# Paired replacements in a minibinder against a Crp/Fnr family regulator

Target, a Crp/Fnr family transcriptional regulator from Bacteroidota: MAIFTNSERCENCRSRSFLFDLISEQDQEILDRAKQEVSFNAGEIIFKQGAMLTHVVCVTTGLAKIYFEGLDKKNLVLRLVKPSELVGGPGMFVDQRHHYSLGAVEDTRVCFIEIGLYRELVFRNKPLAHEVMARESHHRIEMYEKLVNLTQKQMPGRVAEALIYLSTQVYESLKFQCTISRQELADLTAMSKESAIRILKDLKESGVVTIDGNFVEIIDMKGLEDISQKG

Starting binder, 87 residues: SYEDEVKEALGKSLNSDQGAAELRRLADESSDPEEAVFFRVIAQSLSDVEGAVAQLEAYLAENPDSEQGQELLEDVRAFAQEVREDD

The two are predicted to dock like this:
């Protein structure tokens, strides 16, 4: 694990974690001194499934993916992680092991926060404790939805849903430069890269989206939503 | 057309393995030997596009007058290029 000292205080960080704003001034000073900033190139692993969980991770720039390494080396991307989001993981309260991997999609900068300090911050700051529980509950609900999609939606519907997700939740635009690869899109939708690419071509030919290299534009959101629902 | 059958088969499949299996079933049931090859080539392309190109090239070496085969080869080659460029 490469460690760099942070040259910028969290109060001045444009993408600081929600955690910083929910703790006391005194705890803000403790966090600023204890956090460790690290940079990762696109494609690098920030933490590995099965490894000891020693830190929670806040993404400060870039984009990361949470993925589960499944059977026969088939990865499933569970969700993408934007700047200011915090990744603690369920192992913190179970066995202190990571139960998924975190990888950089783009060149990504993170802050590592030691697990002991994180627990103390949560214990001493009720607004933080409430927000952490709320965010974990939302992620659990999203996982139920993903289970239904993976088991009940057909491949075209899942690719359509993924494009809506990228547009509305990740890039927050109807027009975006997609920084995830076709393989990552395939892992997000539980299909082969070849199948994902073929379905993208079909969606492009239908006119609901335009795709030119990595530039994606949603032309007919209603049409794309219909494909997503009918699966 | 076999193209419509391909789109239908993939549109009702939960994953790439099921899609490939359905296309291979269509190949086994087809009364047209050339369409059977096309279904098998497309099935292979869902996981091994370079192998699909090679399979179709081998077919066309023995069937050089196939206009539909040549059109499919152009499509599968373009698809293979796109798969290679995703790196």
């Amino acid at each position: 694990m490469a460690i760099f000292t942070n040259s910028e205080r969290c109060e001045n960080c444009r993408s600081r974690s929600f955690l910083f704003d929910l703790i006391s001034e005194q705890d803000q000073e403790i966090l600023d001194r204890a956090k460790q900033e690290v940079s990762f190139n696109a494609g690098e692993i920030i933490f590995k499934q099965g490894a000891m969980l020693t830190h929670v991770v806040c993404v400060t720039t870039g984009l990361a993916k949470i993925y589960f390494e499944g059977l026969d080396k088939k990865n499933l991307v569970l969700r993408l992680v934007k700047p200011s989001e915090l990744v603690g993981g369920p192992g913190m309260f179970v066995d202190q092991r990571h139960h998924y991997s975190l990888g950089a999609v783009e060149d990504t900068r993170v802050c590592f926060i030691e697990i002991g300090l994180y627990r103390e911050l949560v214990f001493r700051n009720k607004p933080l404790a409430h927000e952490v529980m709320a965010r974990e509950s939302h992620h659990r609900i999203e996982m139920y939805e993903k289970l239904v999609n993976l088991t009940q939606k057909q491949m075209p519907g899942r690719v359509a849903e993924a494009l809506i997700y990228l547009s509305t939740q990740v890039y927050e635009s109807l027009k975006f430069q997609c920084t995830i690869s076709r393989q990552e899109l395939a892992d997000l939708t539980a299909m082969s890269k070849e199948s994902a690419i073929r379905i993208l071509k079909d969606l492009k030919e239908s006119g609901v989206v335009t795709i030119d290299g990595n530039f994606v534009e949603i032309i007919d959101m209603k049409g794309l939503e219909d494909i997503s629902q009918k699966g | 057309s076999y193209e419509d059958e391909v789109k239908e088969a993939l549109g009702k499949s939960l994953n790439s393995d099921q899609g490939a299996a359905e296309l291979r079933r269509l190949a086994d049931e087809s009364s047209d030997p050339e369409e059977a090859v096309f279904f098998r080539v497309i099935a292979q392309s869902l996981s091994d596009v370079e192998g699909a190109v090679a399979q179709l090239e081998a077919y066309l070496a023995e069937n050089p007058d196939s206009e539909q085969g040549q059109e499919l080869l152009e499509d599968v080659r373009a698809f293979a290029q796109e798969v290679r460029e995703d790196d």

The site is a largely helical surface near the target's C-terminus, including Met155, Arg158, Arg182 and the stretch from Met191 to Glu205. Residues numbered above 87 are the target's, and lower numbers are the binder's unless marked otherwise.

All structures, and all verdicts on binding, come from computation rather than measurement. Each step modifies the baseline, the best design so far, and its replacements are discarded unless stated otherwise.

## 1. Ser13 and Ser16

The binder receives alanine in place of Ser13 and tyrosine in place of Ser16. Ser13, in a loop, shares a backbone hydrogen bond with Met155, while Ser16, in helix 2, hydrogen-bonds to Ser192 and Ser195.

Predicted affinity is far lower, with no reliable binding pose. Tyrosine may be too large for serine's space, although alanine could also contribute.

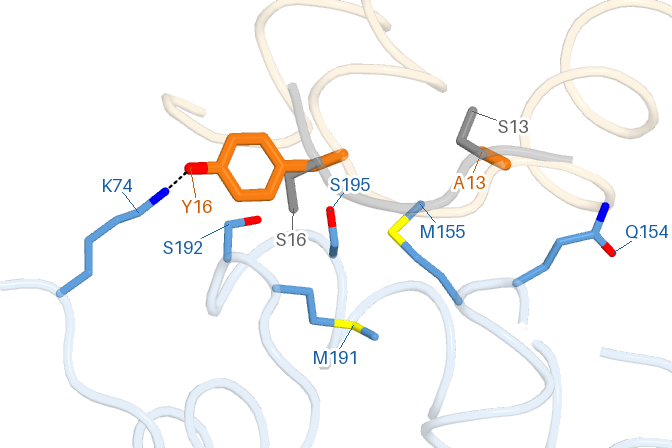
Tyr16 and Ala13 near target Met155, Ser192 and Ser195, with old side chains gray, new ones orange and target residues blue. Each close-up shows one of several predicted models, with close polar atoms joined by dashes; the text follows the consensus of the predictions, so the two can differ.

## 2. Leu14 and Leu46

This step puts glycine in place of loop residue Leu14 and proline in place of Leu46, in helix 3. Their backbones hydrogen-bond to Arg158 and Ser192, respectively.

The result is a large predicted loss, and the complex is uncertain. Glycine can loosen a loop and proline can distort a helix, either of which might displace these bonds.

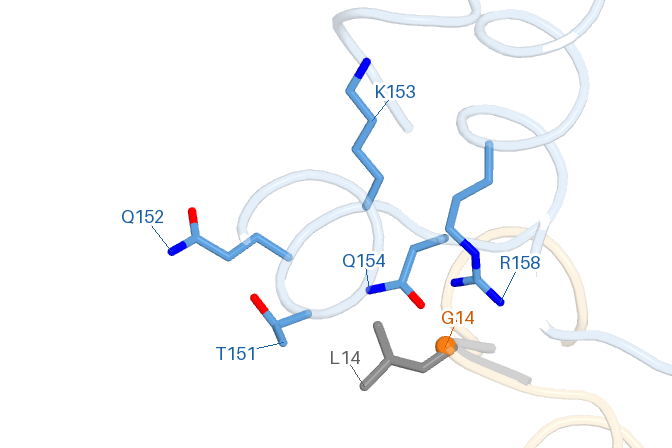
Glycine in place of Leu14, near target Gln152, Gln154 and Arg158.

## 3. Val49 and Glu82

Helix 4 takes isoleucine in place of Val49, which grazes Glu194. Helix 5 takes lysine in place of Glu82, which rests against Ile197.

The variant is predicted to bind much more weakly and has no dependable pose. Lysine may be repelled by nearby Arg182, or isoleucine may crowd its surroundings.

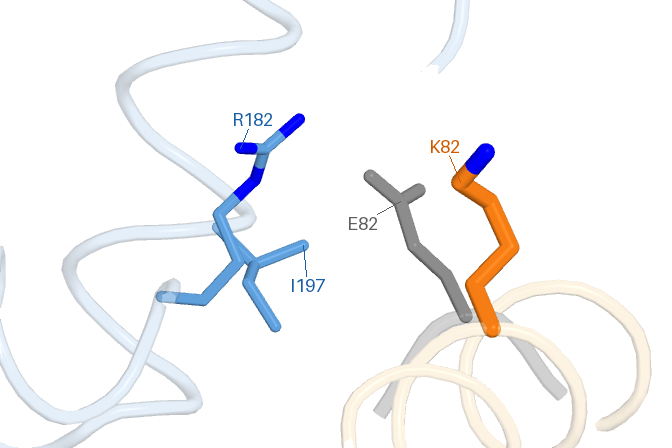
Lysine in place of Glu82, overlaid on the baseline pose with target Arg182 and Ile197.

## 4. Leu14 and Phe79

The replacements are methionine in place of Leu14, whose backbone bonds to Arg158, and histidine in place of Phe79. This helix 5 phenylalanine lies against Glu194, Ile197 and Arg198.

Predicted affinity is lower, and the binder's placement is unclear. The smaller, more polar histidine may cover Ile197 and the neighboring side-chain stems less well, but the two effects are not separated.

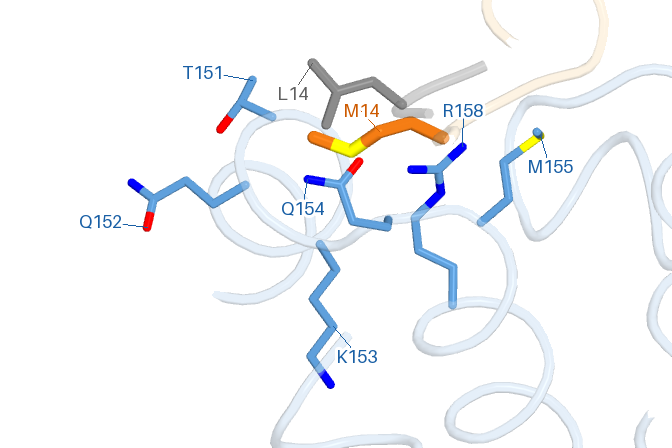
Methionine in place of Leu14, overlaid on the baseline pose near target Gln152, Gln154 and Arg158.

## 5. Ser16 and Ser47

Here the binder has proline in place of Ser16, the partner of Ser192 and Ser195, and threonine in place of Ser47, which skims Glu194 from helix 3.

The pair brings a predicted gain and becomes the baseline. Pro16 nestles against Met155, Met191 and Ser192, while Thr47 only brushes Ser192 and Glu194. Lys7 now meets Asp202, Val49 packs against Glu194, and the Leu46 backbone bonds to Ser195, although Phe79 leaves Ile197. Proline's compact, nonpolar ring plausibly suits the two methionines, outweighing serine's lost hydrogen bonds, though threonine may share the credit.

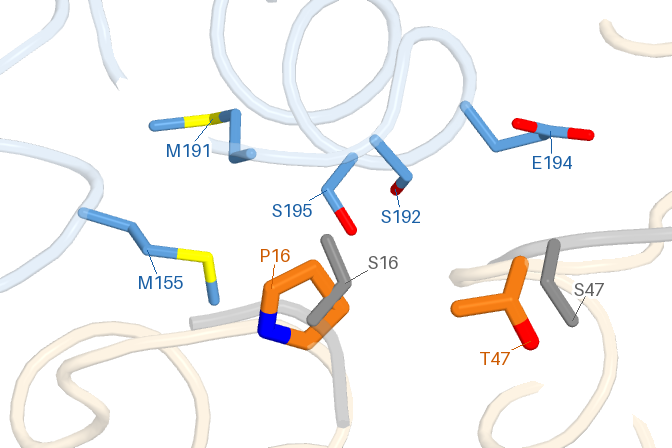
Pro16 and Thr47 with target Met155, Met191, Ser192 and Glu194.

## 6. Leu46 and Val83

The variant carries glycine in place of both Leu46 and Val83. The Leu46 backbone bonds to Ser192 and Ser195, and Val83, in helix 5, meets Lys193 through packing and a backbone hydrogen bond.

A large predicted loss follows, without a credible pose. Glycine retains the backbone groups but probably weakens the helices that position them.

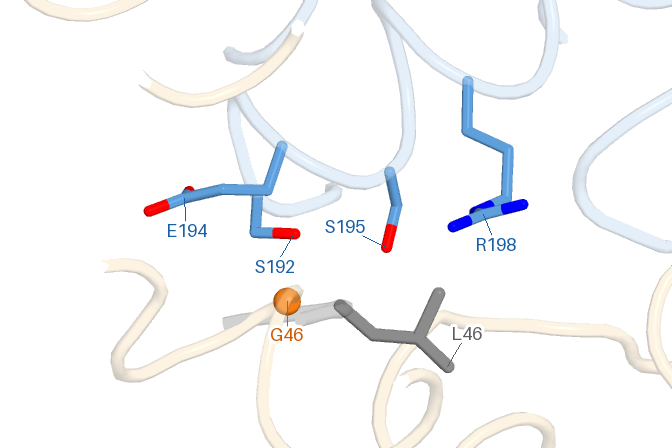
Glycine in place of Leu46, overlaid on the baseline pose near target Ser192, Ser195 and Arg198.

## 7. Glu3 and Thr47

This step introduces lysine in place of Glu3, a helix 1 residue without a steady target contact, and serine in place of Thr47, which grazes Ser192 and Glu194.

The binder is predicted to bind more weakly. Lys3 finds no lasting partner, and Ser47 brushes only Glu194. Lys7 slips off Asp202 while Val83 gains Ile197. These small shifts do not clearly explain the loss.

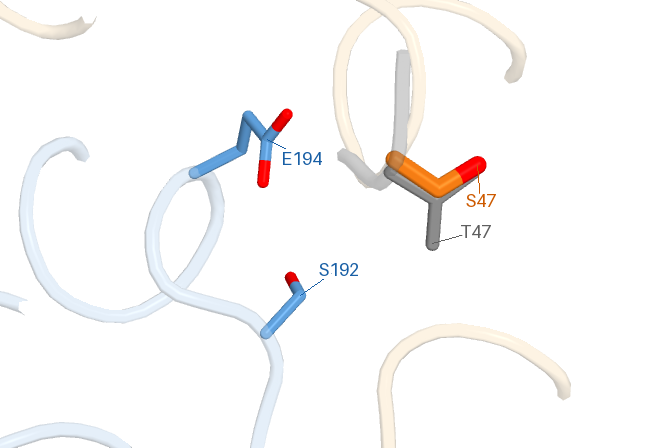
Serine in place of Thr47, with target Ser192 and Glu194.

## 8. Val6 and Leu14

Helix 1 receives isoleucine in place of Val6, which lightly touches Arg198. The loop receives methionine in place of Leu14, which now packs against Gln152 and Gln154 besides bonding to Arg158.

Predicted affinity is essentially unchanged, so the baseline stands. Ile6 has no steady contact, whereas Met14 spans Thr151 through Gln154 and keeps the Arg158 bond. Phe79 trades Lys201 for Glu194 and Ile197. Methionine appears an acceptable nonpolar substitute, which casts suspicion on His79 in step 4.

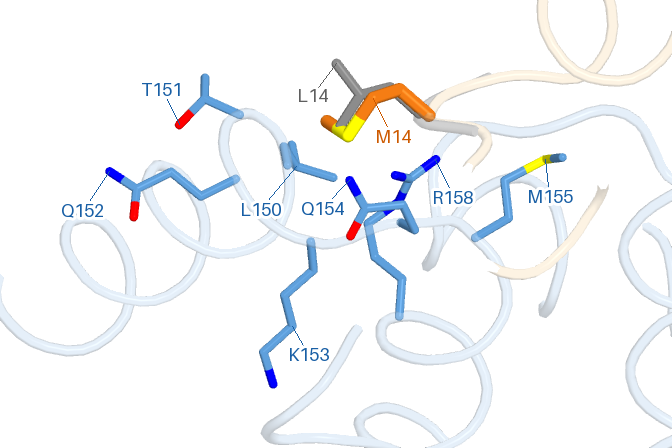
Methionine in place of Leu14, beside target Thr151 through Met155 and Arg158.

## 9. Ser13 and Asp86

The changes are glutamate in place of Ser13, the backbone partner of Met155, and tyrosine in place of Asp86. From helix 5, Asp86 contacts Ser181, hydrogen-bonds to the Arg182 and Gln183 backbones, and forms a salt bridge with Lys193.

Predicted affinity falls sharply, and no trustworthy pose emerges. Tyrosine cannot reproduce the carboxylate's charge pairing in this basic patch, and glutamate may also disturb the loop.

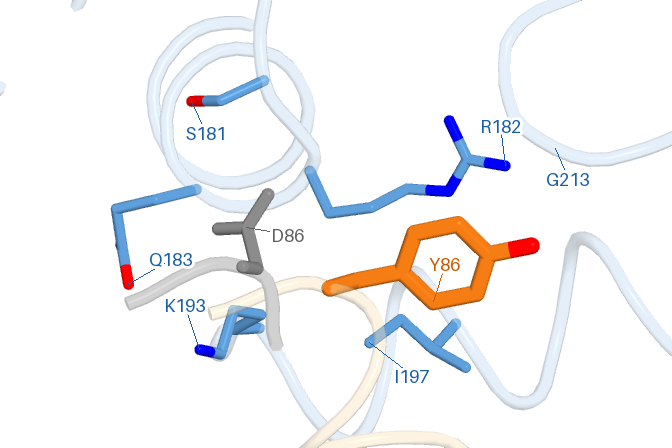
Tyrosine in place of Asp86, near target Ser181, Arg182, Gln183 and Lys193.

## 10. Leu10 and Gly11

Helix 1 takes lysine in place of Leu10, which leans on Arg198, and alanine in place of Gly11, which skims Gln154 and Pro156.

The predicted loss is large, with the pose unresolved. Lysine brings positive charge beside an arginine, and alanine adds a methyl group where room may be scarce.

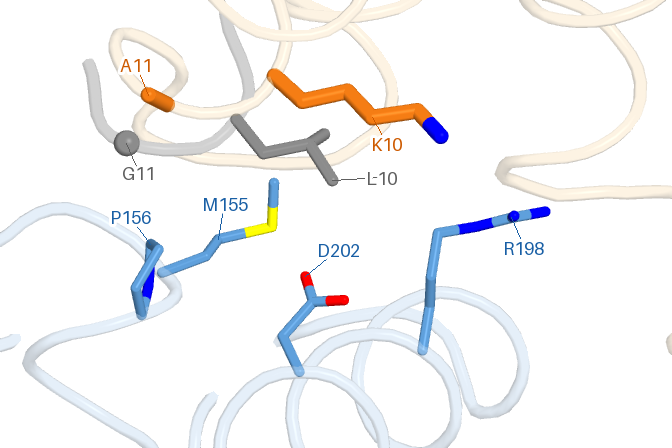
Lys10 and Ala11 near target Met155, Pro156, Arg198 and Asp202.

## 11. Ser13 and Leu14

The loop receives threonine in place of Ser13 and aspartate in place of Leu14. The original pair bonds to Met155 and Arg158 through its backbone, with leucine also covering Gln152 and Gln154.

Binding is predicted to be much weaker, and the arrangement is uncertain. Aspartate sacrifices nonpolar surface, while branched threonine might alter the loop's shape.

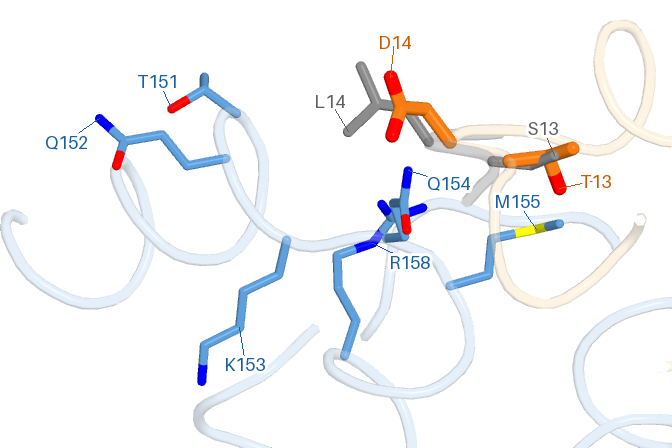
Asp14 and Thr13 near target Gln152, Gln154, Met155 and Arg158.

## 12. Thr47 and Val49

This variant has arginine in place of both Thr47, which brushes Ser192 and Glu194, and Val49, which packs against Glu194.

Predicted affinity is far lower, with no convincing pose. Although Glu194 offers an opposite charge, two long cations may fit poorly here, especially near Lys193.

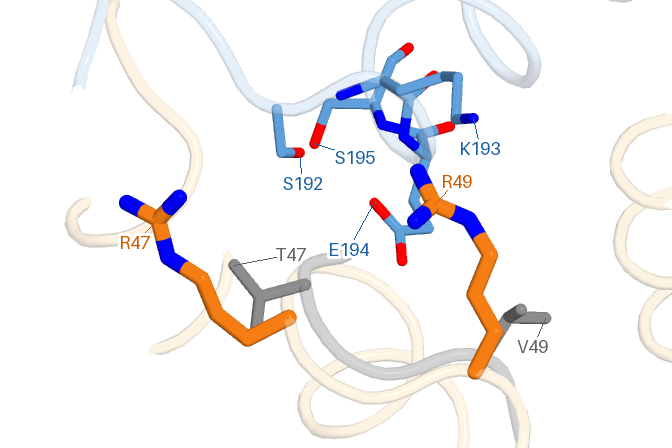
Arg47 and Arg49 overlaid on the baseline pose, with target Ser192 through Ser195.

## 13. Leu46 and Glu82

The step places alanine in place of Leu46, backbone partner of Ser192 and Ser195, and aspartate in place of Glu82, which now bridges to Arg182 and contacts Ile197.

A large predicted loss results, leaving the pose in doubt. Both side chains shrink: alanine may leave a cavity, and aspartate may fall short of glutamate's partners.

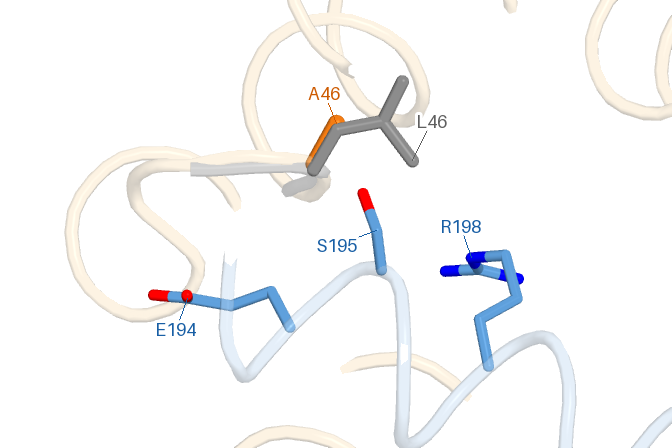
Alanine in place of Leu46, near target Glu194, Ser195 and Arg198.

## 14. Leu46 and Thr47

Helix 3 carries alanine in place of Leu46 and serine in place of Thr47. Leucine's backbone bonds to Ser192 and Ser195, while threonine grazes Ser192 and Glu194.

The design is predicted to bind far more weakly and lacks a reliable pose. Ser47 retained a pose in step 7, so alanine is the likelier cause. Because alanine favors helices, leucine's bulk itself probably matters.

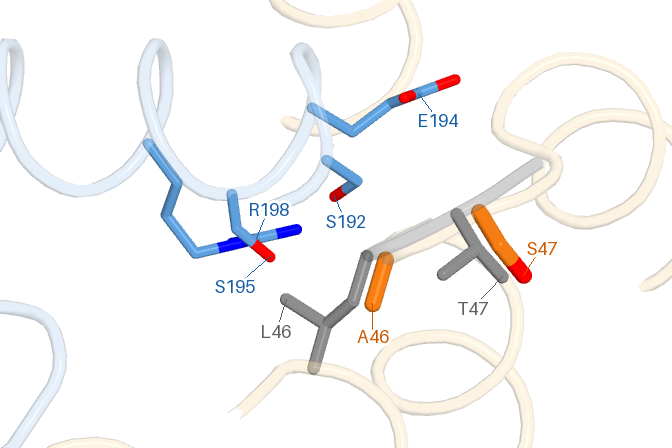
Ala46 and Ser47 with target Ser192, Glu194, Ser195 and Arg198.

## 15. Ile42 and Thr47

Helix 3 receives valine in place of Ile42, which skims Arg198, and serine in place of Thr47, lightly touching Ser192 and Glu194.

Predicted affinity is higher, and both replacements enter the baseline. Val42 has no steady contact, and Ser47 keeps threonine's light ones. Val6 now packs against Arg198 and Leu10 against Met155, while Glu3 approaches the like-charged Glu205. The Lys7–Glu205 and Glu82–Arg182 salt bridges disappear, as does Phe79's contact with Lys201. The smaller valine may let helix 1 settle closer, though its effect is not isolated.

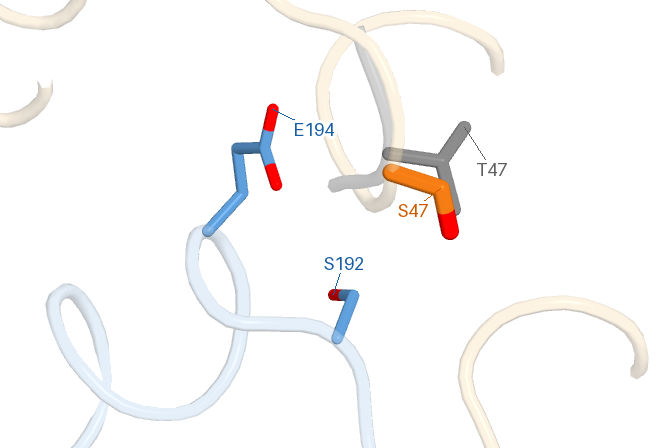
Serine in place of Thr47, beside target Ser192 and Glu194.

## 16. Val6 and Pro16

The replacements are isoleucine in place of Val6, now against Arg198, and tyrosine in place of Pro16, which lies on Met155 and Met191.

The predicted loss is large, and no dependable complex emerges. As in step 1, tyrosine may overfill position 16. Isoleucine was tolerated in step 8, but this position has since become more engaged.

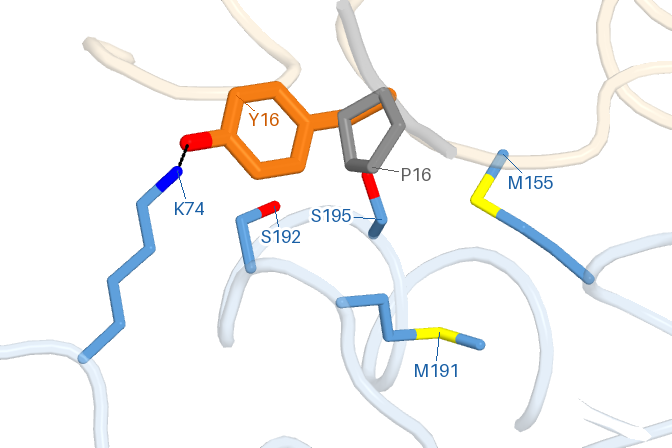
Tyrosine in place of Pro16, near target Met155, Met191, Ser192 and Ser195.

## 17. Glu3 and Asp4

Helix 1 takes lysine in place of Glu3, which now bridges to Lys201 but sits near Glu205, and proline in place of Asp4, which has no steady target contact.

The variant is predicted to bind more tightly and becomes the baseline. Lys3 forms a salt bridge with Glu205, while Pro4 has no stable partner. Asp86 leaves Ile197 and regains its links to Lys193 and the Arg182 backbone. Turning repulsion into attraction plausibly helps, and proline is often accommodated in a helix's first turn. Lys3 found no partner in step 7, so any benefit probably depends on context.

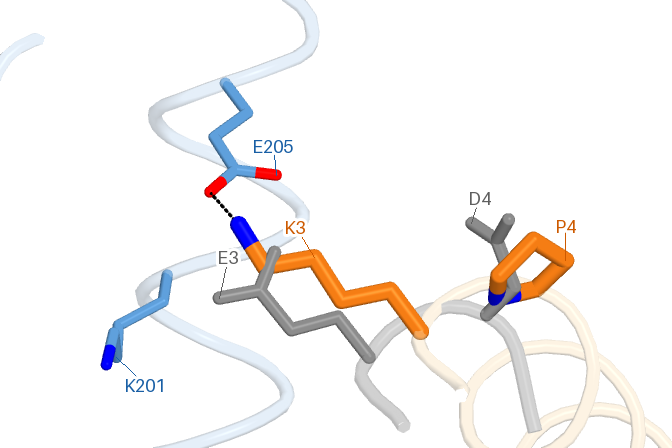
Lys3 and Pro4 with target Lys201 and Glu205.

## 18. Lys7 and Val49

This step puts leucine in place of both Lys7, which lies against Asp202, and Val49, which meets Glu194 through packing and a backbone hydrogen bond.

Predicted affinity drops steeply, with no well-supported pose. Leu7 removes a positive charge beside an acidic residue, and Leu49 may crowd Glu194.

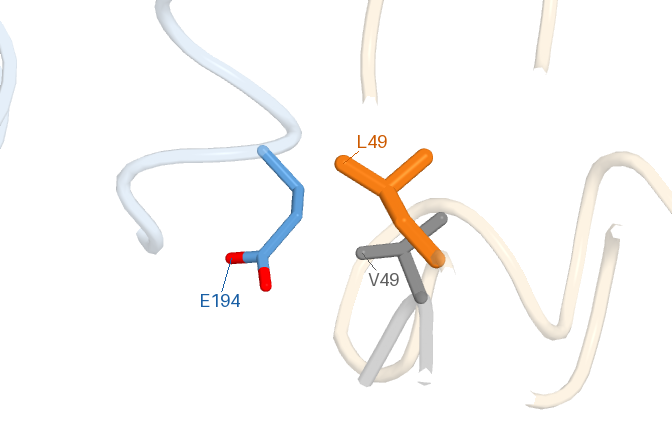
Leucine in place of Val49, beside target Glu194.

## The resulting design

The best design comes from step 17: SYKPEVKEALGKSLNPDQGAAELRRLADESSDPEEAVFFRVVAQSLSDVEGAVAQLEAYLAENPDSEQGQELLEDVRAFAQEVREDD

It differs from the start by Lys3, Pro4, Pro16 and Val42, with position 47 back to serine. Its predicted affinity is far higher, and its interface is modelled with confidence.

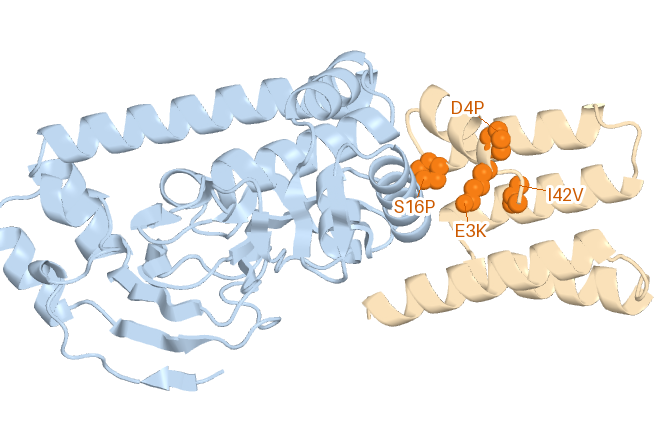
The final complex, with the target pale blue, the binder pale orange and side chains that differ from the start as orange spheres.

## What the target wants from a binder

The predictions favor closely fitted nonpolar side chains: Pro16 against Met155 and Met191, Val6 and Leu10 against Arg198, and Phe79 and Val83 over Glu194 and Ile197. Position 14 accepts leucine or methionine, and the smaller valine appears suitable at 42. Backbone hydrogen bonds from Ser13, Leu14, Leu46, Val49 and Val83 anchor the modelled interface, alongside Ser45's bond to Arg198.

Favored charges complement the target. Lys3 and Lys7 face Glu205 and Asp202, Glu82 pairs with Lys201, and Asp86 and Asp87 meet Lys193.

The predictions argue against tyrosine at 16, smaller residues or proline at 46, larger residues at 49, and glycine or aspartate at 14. They also favor leaving Leu10, Ser13, Phe79, Glu82 and Asp86 intact. Because every replacement has a partner, these preferences remain inferences, strongest where the same pattern recurs.